The binder covers a surface made of several helices and the loops between them, where hydrophobic side chains and open backbone lie among charged residues. That surface belongs to a winged helix-turn-helix transcriptional regulator from Bacteroidota. Nothing here is measured: structures and binding effects alike are computed predictions.

The target sequence is MKEKEIQQVRDFNRYYTSIIGVLDQHYLNSPFSLPEGRVLFELHHHQPCSASDLIEAARMDKGYLSRVLKSFQKKGIVTRKQSKVDGRAFQLMLTLKGEKEFDKLNIASRDLVNSLLGPLSARDISALISHMNGIKSILNKTKGVKNNSDE

The starting binder is MVTEDDFRELMKLASEAARLADAGKEEELDKAAEKLKKRYEELMKLADEGYVRRQLRFIYVIAIDYIGPR

Structure prediction before any mutation:
Amino acid sequence: MKEKEIQQVRDFNRYYTSIIGVLDQHYLNSPFSLPEGRVLFELHHHQPCSASDLIEAARMDKGYLSRVLKSFQKKGIVTRKQSKVDGRAFQLMLTLKGEKEFDKLNIASRDLVNSLLGPLSARDISALISHMNGIKSILNKTKGVKNNSDE
Amino acid sequence: MVTEDDFRELMKLASEAARLADAGKEEELDKAAEKLKKRYEELMKLADEGYVRRQLRFIYVIAIDYIGPR
Repeated sequence: MKEKEIQQVRDFNRYYTSIIGVLDQHYLNSPFSLPEGRVLFELHHHQPCSASDLIEAARMDKGYLSRVLKSFQKKGIVTRKQSKVDGRAFQLMLTLKGEKEFDKLNIASRDLVNSLLGPLSARDISALISHMNGIKSILNKTKGVKNNSDE
Repeated sequence: MVTEDDFRELMKLASEAARLADAGKEEELDKAAEKLKKRYEELMKLADEGYVRRQLRFIYVIAIDYIGPR
């Protein structure tokens, strides 16, 4: 890959992470880490679900997710129910407390998007979403062969 | 083992470095960047799981890209 192309991608990364405020102080006030927030999101949208469903959705290691779910159970955020279809299977669900915690994160996330994109015209928002989908489509080509050099 | 408190701590270090960069406080930024790097390297030694390693690297890389070469 050419050095100029690398710098252009890095420039976009700097711009975008700044725009969406990834390093903003308000993330530091959350009682949840970013991974924990991801688990809350996936539970809200997939419940009732198995741990395997969450592993696939969030692309998490089984051991890591197990520890997060154990912590959430201890805090009263998540509960397990016996499956009516298979009496040996258990389904994960957010408790009322878990739903309230998700709602707080969801409101904050929605407010961020509205703050950033609200000034844009409907045409510009549509174009932006189209470009984002294009980025996802291209980057998904790296999934099946990607070497995780971070490890 | 890397904990959720470790993730929050690393994010706090990244945020502080970014804030110092915005403020133009170069000497303080150099110290904050060194602290961020040291903690990142310690946590990567503890991380065995691919997801955990990927998330730690994400935090570190976005911070380094934000503050620039040091």

The binder docks mainly through helices 1 and 3. Its Phe7 and Tyr51 rest against target Pro35 and Tyr64, while its Ala18, Ile62 and Tyr66 gather around target Leu23. Every mutation is made in the binder, on the running best.

The first variant pairs Arg8→Gln with Glu49→Ile. Arg8, in helix 1, forms a salt bridge with target Glu36 and hydrogen-bonds to the Pro31 backbone. Glu49, in the loop before helix 3, does likewise with target Arg67 and the Tyr64 backbone. In this variant, predicted recognition of the target is poorer than at the start. Both salt bridges go, as do nearby backbone bonds to target Asp61. The lost polar contacts probably explain the drop, though neither mutation can be singled out.

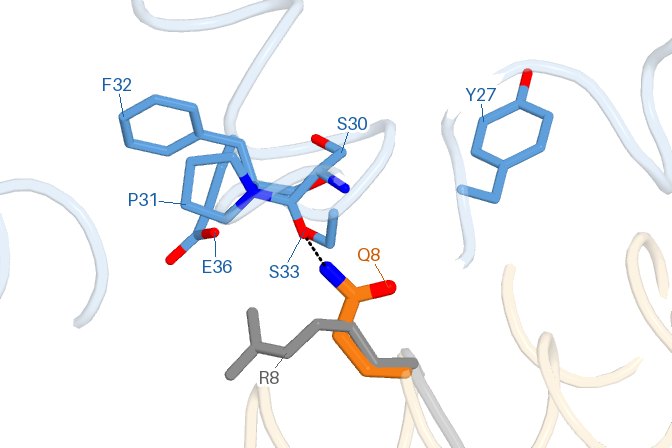
Binder Arg8→Gln, with the old side chain gray and the new one orange, lies beside target Pro31, Ser33 and Glu36 in blue. Dashes in these pictures mark polar contacts in a single prediction; a bond that most other predictions lack is treated as absent in the text.

Gly50→Pro changes the start of helix 3, where the glycine backbone hydrogen-bonds to target Asp61. With proline, the binder is predicted to hold the target more firmly, and this becomes the running best. Pro50 gives up that bond and only grazes Asp61, while binder Phe58 gains contact with target Thr17. Proline often suits a helix's first turn, so a stiffer backbone may outweigh the lost bond.

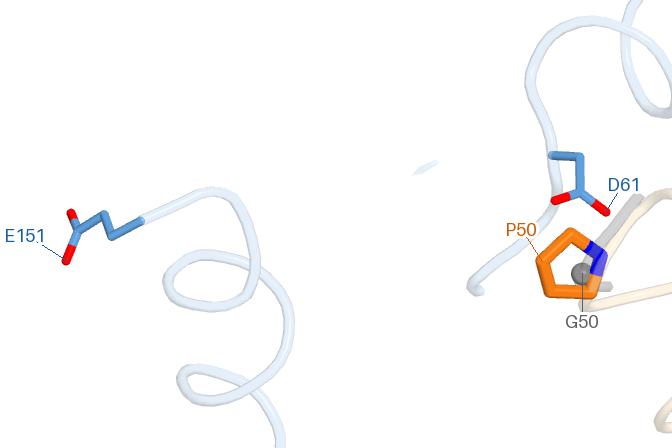
Binder Gly50→Pro is shown with target Asp61 and Glu151.

Asp65→Glu lengthens a helix 3 acid that pairs with target Arg10 and lies against Arg14. After this mutation, the binder is expected to hold on about as tightly as the running best does, so aspartate stays. Glutamate forms salt bridges with both arginines, but the added one apparently brings little here.

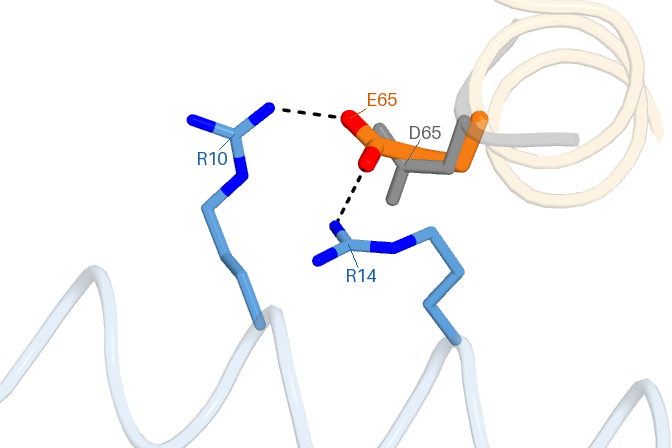
Binder Asp65→Glu is shown with target Arg10 and Arg14.

Ser15→Thr, Val52→Tyr and Phe58→Asn come together. Ser15, in helix 1, bonds to the backbone of target Leu23; in helix 3, Val52 touches target Tyr64, and Phe58 covers target Thr17 and Val22. Predicted recognition is far poorer than in the running best. The model finds no dependable placement for the binder, so crowding by tyrosine and loss of the phenyl ring's packing are only guesses.

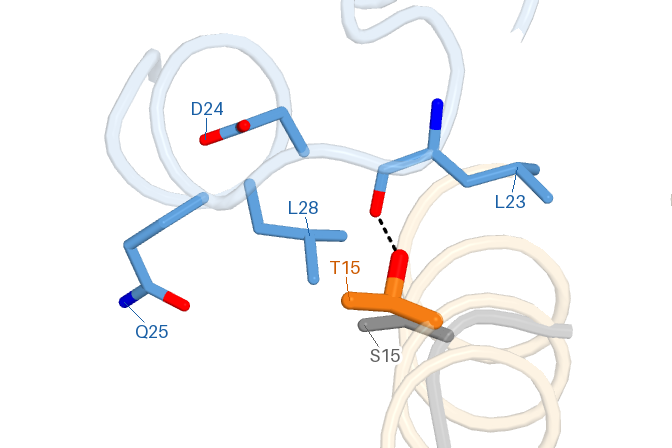
Binder Ser15→Thr appears with target Leu23, Asp24, Gln25 and Leu28.

The next variant combines Glu49→Gln, Ile62→Met and Ala63→Phe. Glu49 pairs with target Arg67, Ile62 nestles against target Thr17, Val22 and Leu23, and its helix 3 neighbour Ala63 just reaches that leucine. With these mutations, the modelled binder holds the target far less firmly. Its position becomes uncertain, and either the missing charge or the reshaped hydrophobic face could be responsible.

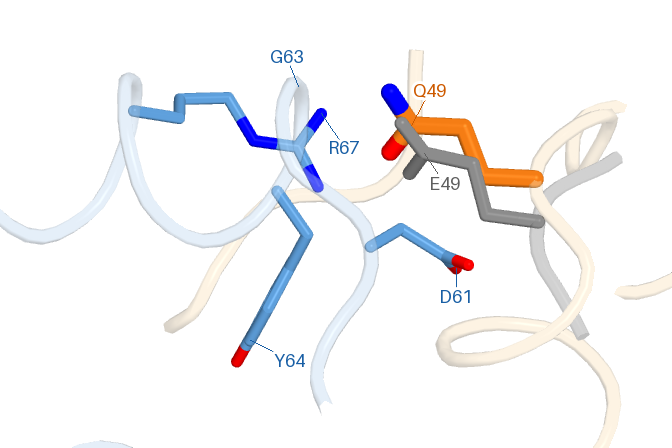
Binder Glu49→Gln appears with target Asp61, Tyr64 and Arg67.

Ser15→Pro, Val52→Thr and Arg54→Met replace residues that meet the target at the Leu23 backbone, Tyr64 and the Arg59 backbone, respectively. After these mutations, the binder is predicted to hold on far more loosely than the running best does. No reliable complex emerges. A proline in the middle of helix 1 could disrupt it, but the other mutations may contribute too.

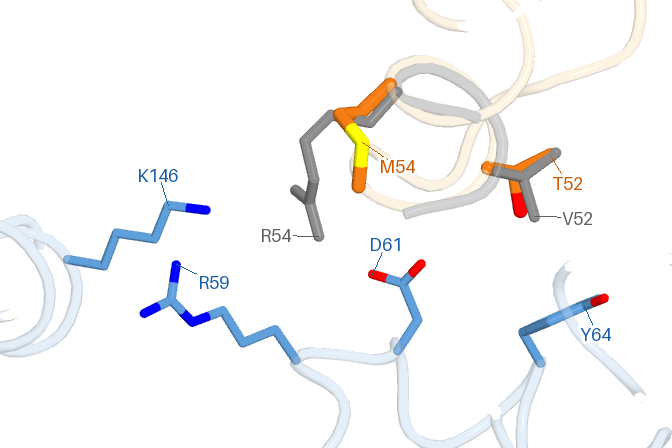
Binder Arg54→Met and Val52→Thr, laid onto the earlier design's pose, are shown with target Arg59, Asp61 and Tyr64.

Met1→Asn, Met11→Glu and Ser15→Arg alter the N-terminus and helix 1. Met1 leans on target Arg67, Met11 on target Val22 and Leu34, and Ser15 bonds to the target's Leu23 backbone. In this variant, predicted recognition improves over the running best, and all three are carried forward. Asn1 only brushes target Arg67, but Glu11 hydrogen-bonds to the backbone of target Leu34. Arg15 lies along target Leu23 to Gln25, bonding to the Val22 and Asp24 backbones. Carboxylates suit exposed amide groups and arginine suits carbonyls, which plausibly explains the gain, although the credit belongs to the set.

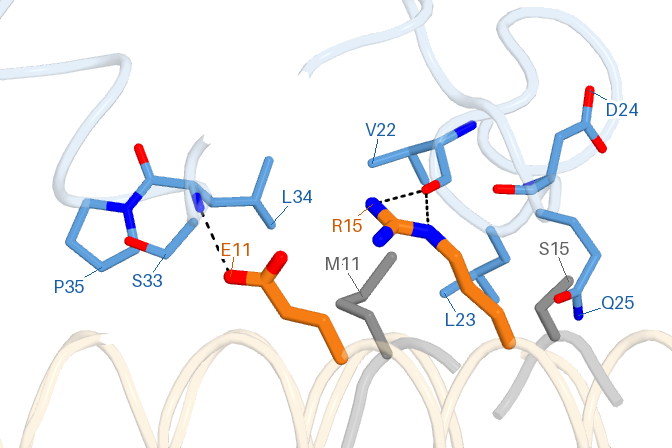
Binder Ser15→Arg and Met11→Glu are shown with target Val22 to Gln25 and Ser33 to Pro35.

Glu4→Val is paired with Tyr51→Phe. Glu4, in helix 1, hydrogen-bonds to target Ser33 and Tyr64 but sits near the like-charged Glu36; Tyr51 rests on target Met60 and Tyr64. With both mutations, the binder is computed to hold the target more firmly, and both are kept. Val4 contacts target Glu36 and Val68, Phe51 adds target Pro35, and the binder's Val2 backbone bonds to target Arg67. Relieved repulsion, better hydrophobic packing or both may be at work.

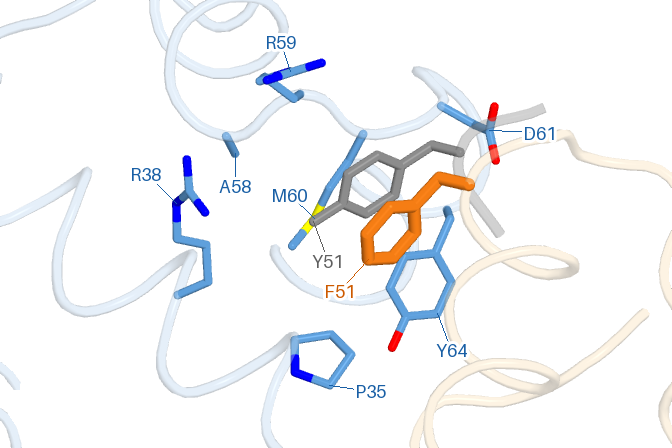
Binder Tyr51→Phe is shown with target Pro35, Met60, Asp61 and Tyr64.

Asp65→Glu comes up again on this background, where the aspartate only lies against target Arg14. After the mutation, the binder is predicted to hold on more tightly than the running best does, and Glu65 is retained. It forms salt bridges with target Arg10 and Arg14. The longer side chain probably matters now because the aspartate here has no salt bridge, whereas in the earlier comparison it already reaches Arg10.

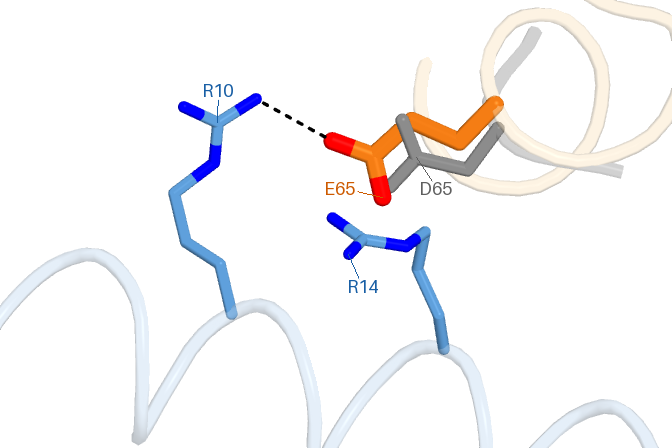
Binder Asp65→Glu is drawn beside target Arg10 and Arg14.

Glu49→Asp shortens the loop residue that links target Arg67 and the Tyr64 backbone, close to target Asp61. In this variant, predicted recognition is far poorer than in the running best. There is no trustworthy docking to inspect. Since the charge is unchanged, reach or the loop's shape seems to matter.

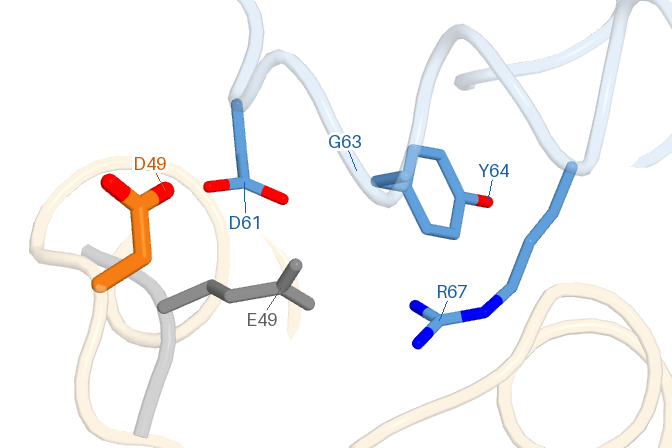
Binder Glu49→Asp is drawn with target Asp61, Tyr64 and Arg67.

Arg19→His changes a helix 1 residue resting on target Gln25. With histidine, the binder is expected to hold the target less firmly. His19 gains a hydrogen bond to that glutamine, but binder Arg15 loses its bonds to target Asp24 and Gln25, which suggests the new contact costs more than it returns.

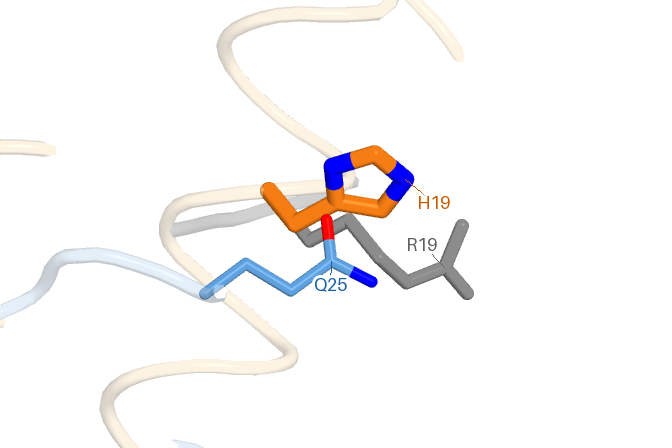
Binder Arg19→His is shown with target Gln25.

Phe7→Trp enlarges the helix 1 ring that sits on target Pro35 and Tyr64. After this mutation, the modelled binder holds on far more loosely than the running best does. Tryptophan keeps both contacts and adds target Ser33, while binder Gln55 leaves target Pro35 and binder Arg15 loses its bond to target Gln25. The indole may be too bulky, though these shifts hardly explain so large a drop.

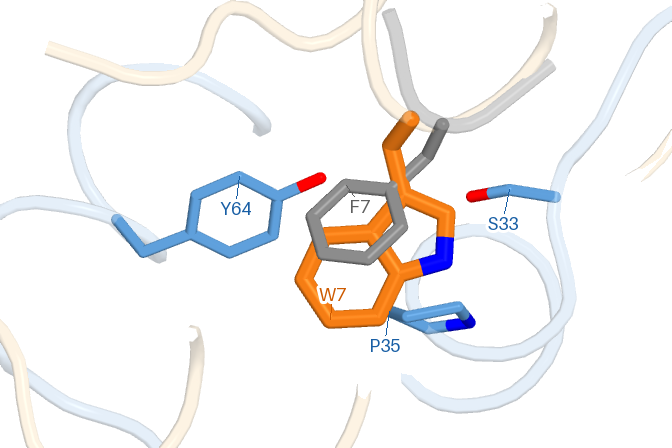
Binder Phe7→Trp is shown with target Ser33, Pro35 and Tyr64.

Glu11→Gln comes with Ala63→Leu. Glu11 bonds to the backbone of target Leu34, and Ala63 skims target Leu23. Predicted recognition in this variant is far poorer than in the running best. The binder cannot be placed with any certainty. A neutral amide may be a weaker partner for the backbone, or leucine may not fit.

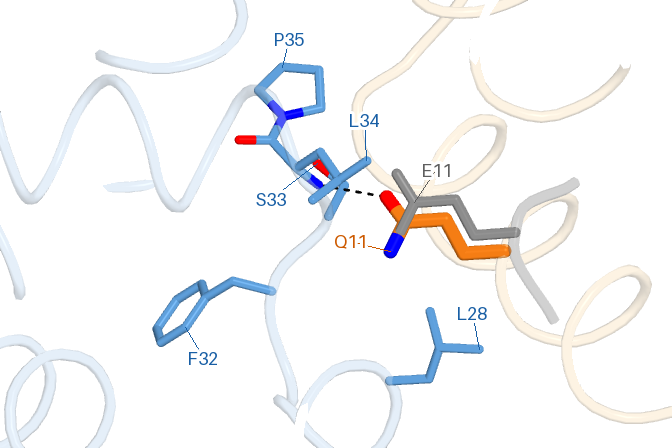
Binder Glu11→Gln appears with target Ser33, Leu34 and Pro35.

Glu16→Asp shortens a helix 1 residue in glancing contact with target Gln25. With aspartate, the binder is predicted to hold the target about as firmly, and Glu16 stays. Asp16 hydrogen-bonds to the glutamine, but at the rim such a bond probably does little more than replace one to water.

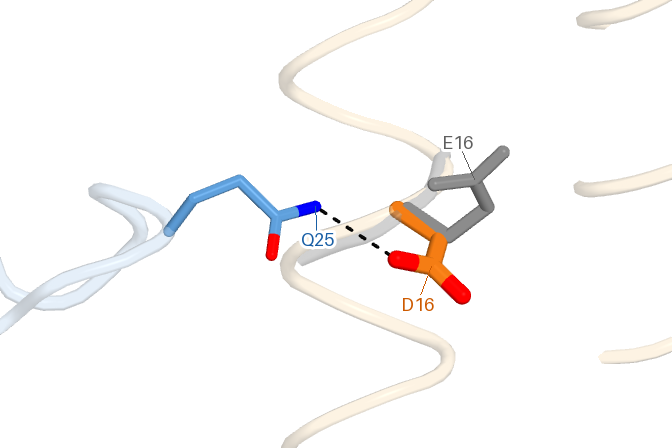
Binder Glu16→Asp appears with target Gln25.

Phe7→Trp returns alongside Ala63→Tyr, at positions touching target Pro35 and Tyr64 and, faintly, target Leu23. After both mutations, the binder is expected to hold on far more loosely than the running best does. The arrangement of the complex is unresolved. Tryptophan alone already carries a large predicted penalty, so this says little about the tyrosine.

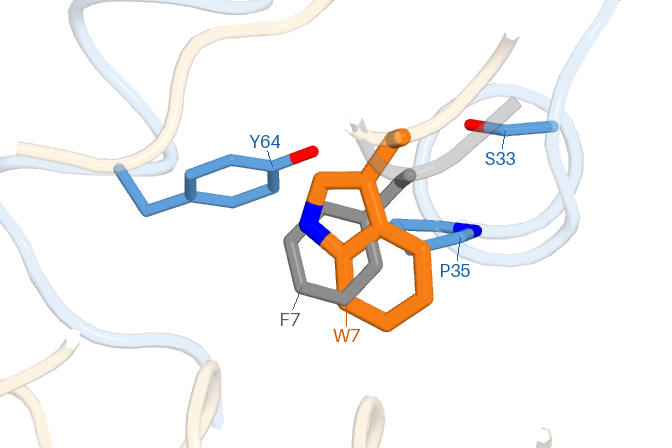
Binder Phe7→Trp is drawn beside target Ser33, Pro35 and Tyr64.

Phe7→Met, Glu11→Met and Ala63→Trp replace the ring on target Pro35 and Tyr64, the acid bonded to target Leu34, and the alanine near target Leu23. In this variant, computed recognition is far poorer than in the running best. Met7 keeps only target Tyr64, Met11 lacks the backbone bond, and Trp63 scarcely reaches the leucine. Thinner contact around target Leu34 and Pro35 is a likely cause, though the mutations are not separated.

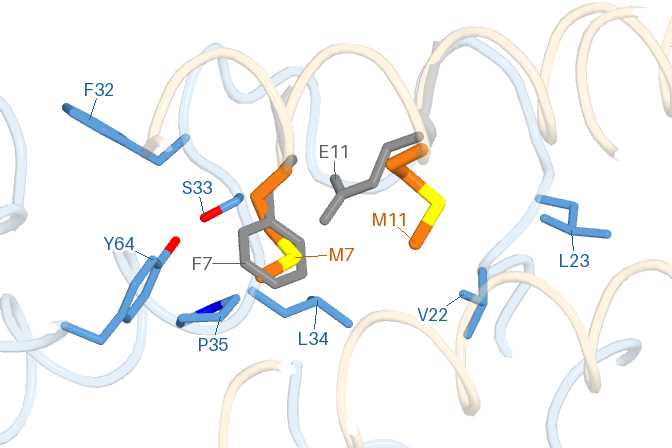
Binder Glu11→Met and Phe7→Met are shown with target Val22, Leu23, Leu34, Pro35 and Tyr64.

Pro50→Ile replaces the proline that grazes target Asp61 at the start of helix 3. With isoleucine, the binder is predicted to hold the target far less firmly. The backbone bond to Asp61 returns, while binder Arg15 loses its grip on target Asp24. Glycine and isoleucine both make the Asp61 bond and both trail proline, so backbone shape seems to count for more.

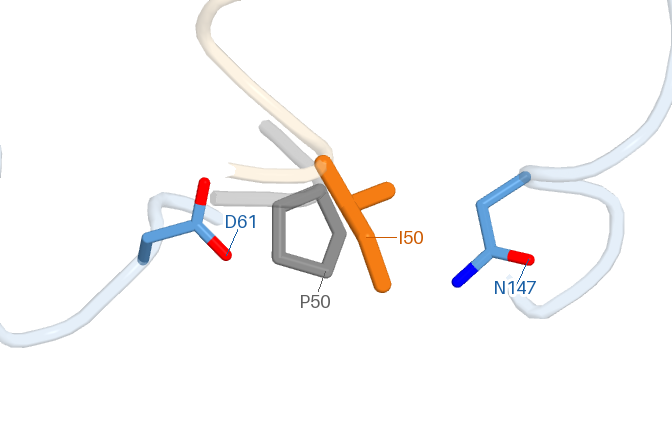
Binder Pro50→Ile is shown with target Asp61 and Asn147.

The overall best carries Met1→Asn, Glu4→Val, Met11→Glu, Ser15→Arg, Gly50→Pro, Tyr51→Phe and Asp65→Glu. It is predicted to bind far better than the starting design, and its interface is modelled with confidence.

Its sequence is NVTVDDFRELEKLAREAARLADAGKEEELDKAAEKLKKRYEELMKLADEPFVRRQLRFIYVIAIEYIGPR

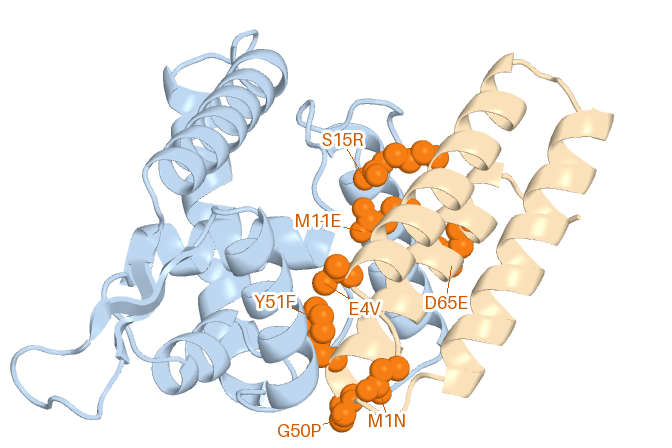
The whole complex is shown with the target pale blue, the binder pale orange and the side chains that differ from the start as orange spheres.

For this target, the predictions favor a binder that covers two hydrophobic patches. Binder Phe7, Phe51 and Val52 cover the one formed by target Pro35, Met60 and Tyr64, while binder Ala18, Phe58, Ile62 and Tyr66 cover target Thr17, Val22 and Leu23. Around these they favor long charged side chains: binder Glu49 for target Arg67, binder Glu65 for target Arg10 and Arg14, and binder Arg19 beside target Gln25. Proline is preferred at binder position 50.

On the weaker evidence of combined mutations, they also favor binder Glu11 and Arg15 against the target's open backbone, and binder Arg8 and an uncharged Val4 near target Glu36. In the binder, they argue against shortening Glu49, enlarging Phe7 to tryptophan, or adding contacts at the expense of those made by Arg15. Larger residues at binder position 63 are also best avoided, since every variant carrying one fares badly in the predictions, although always alongside other mutations.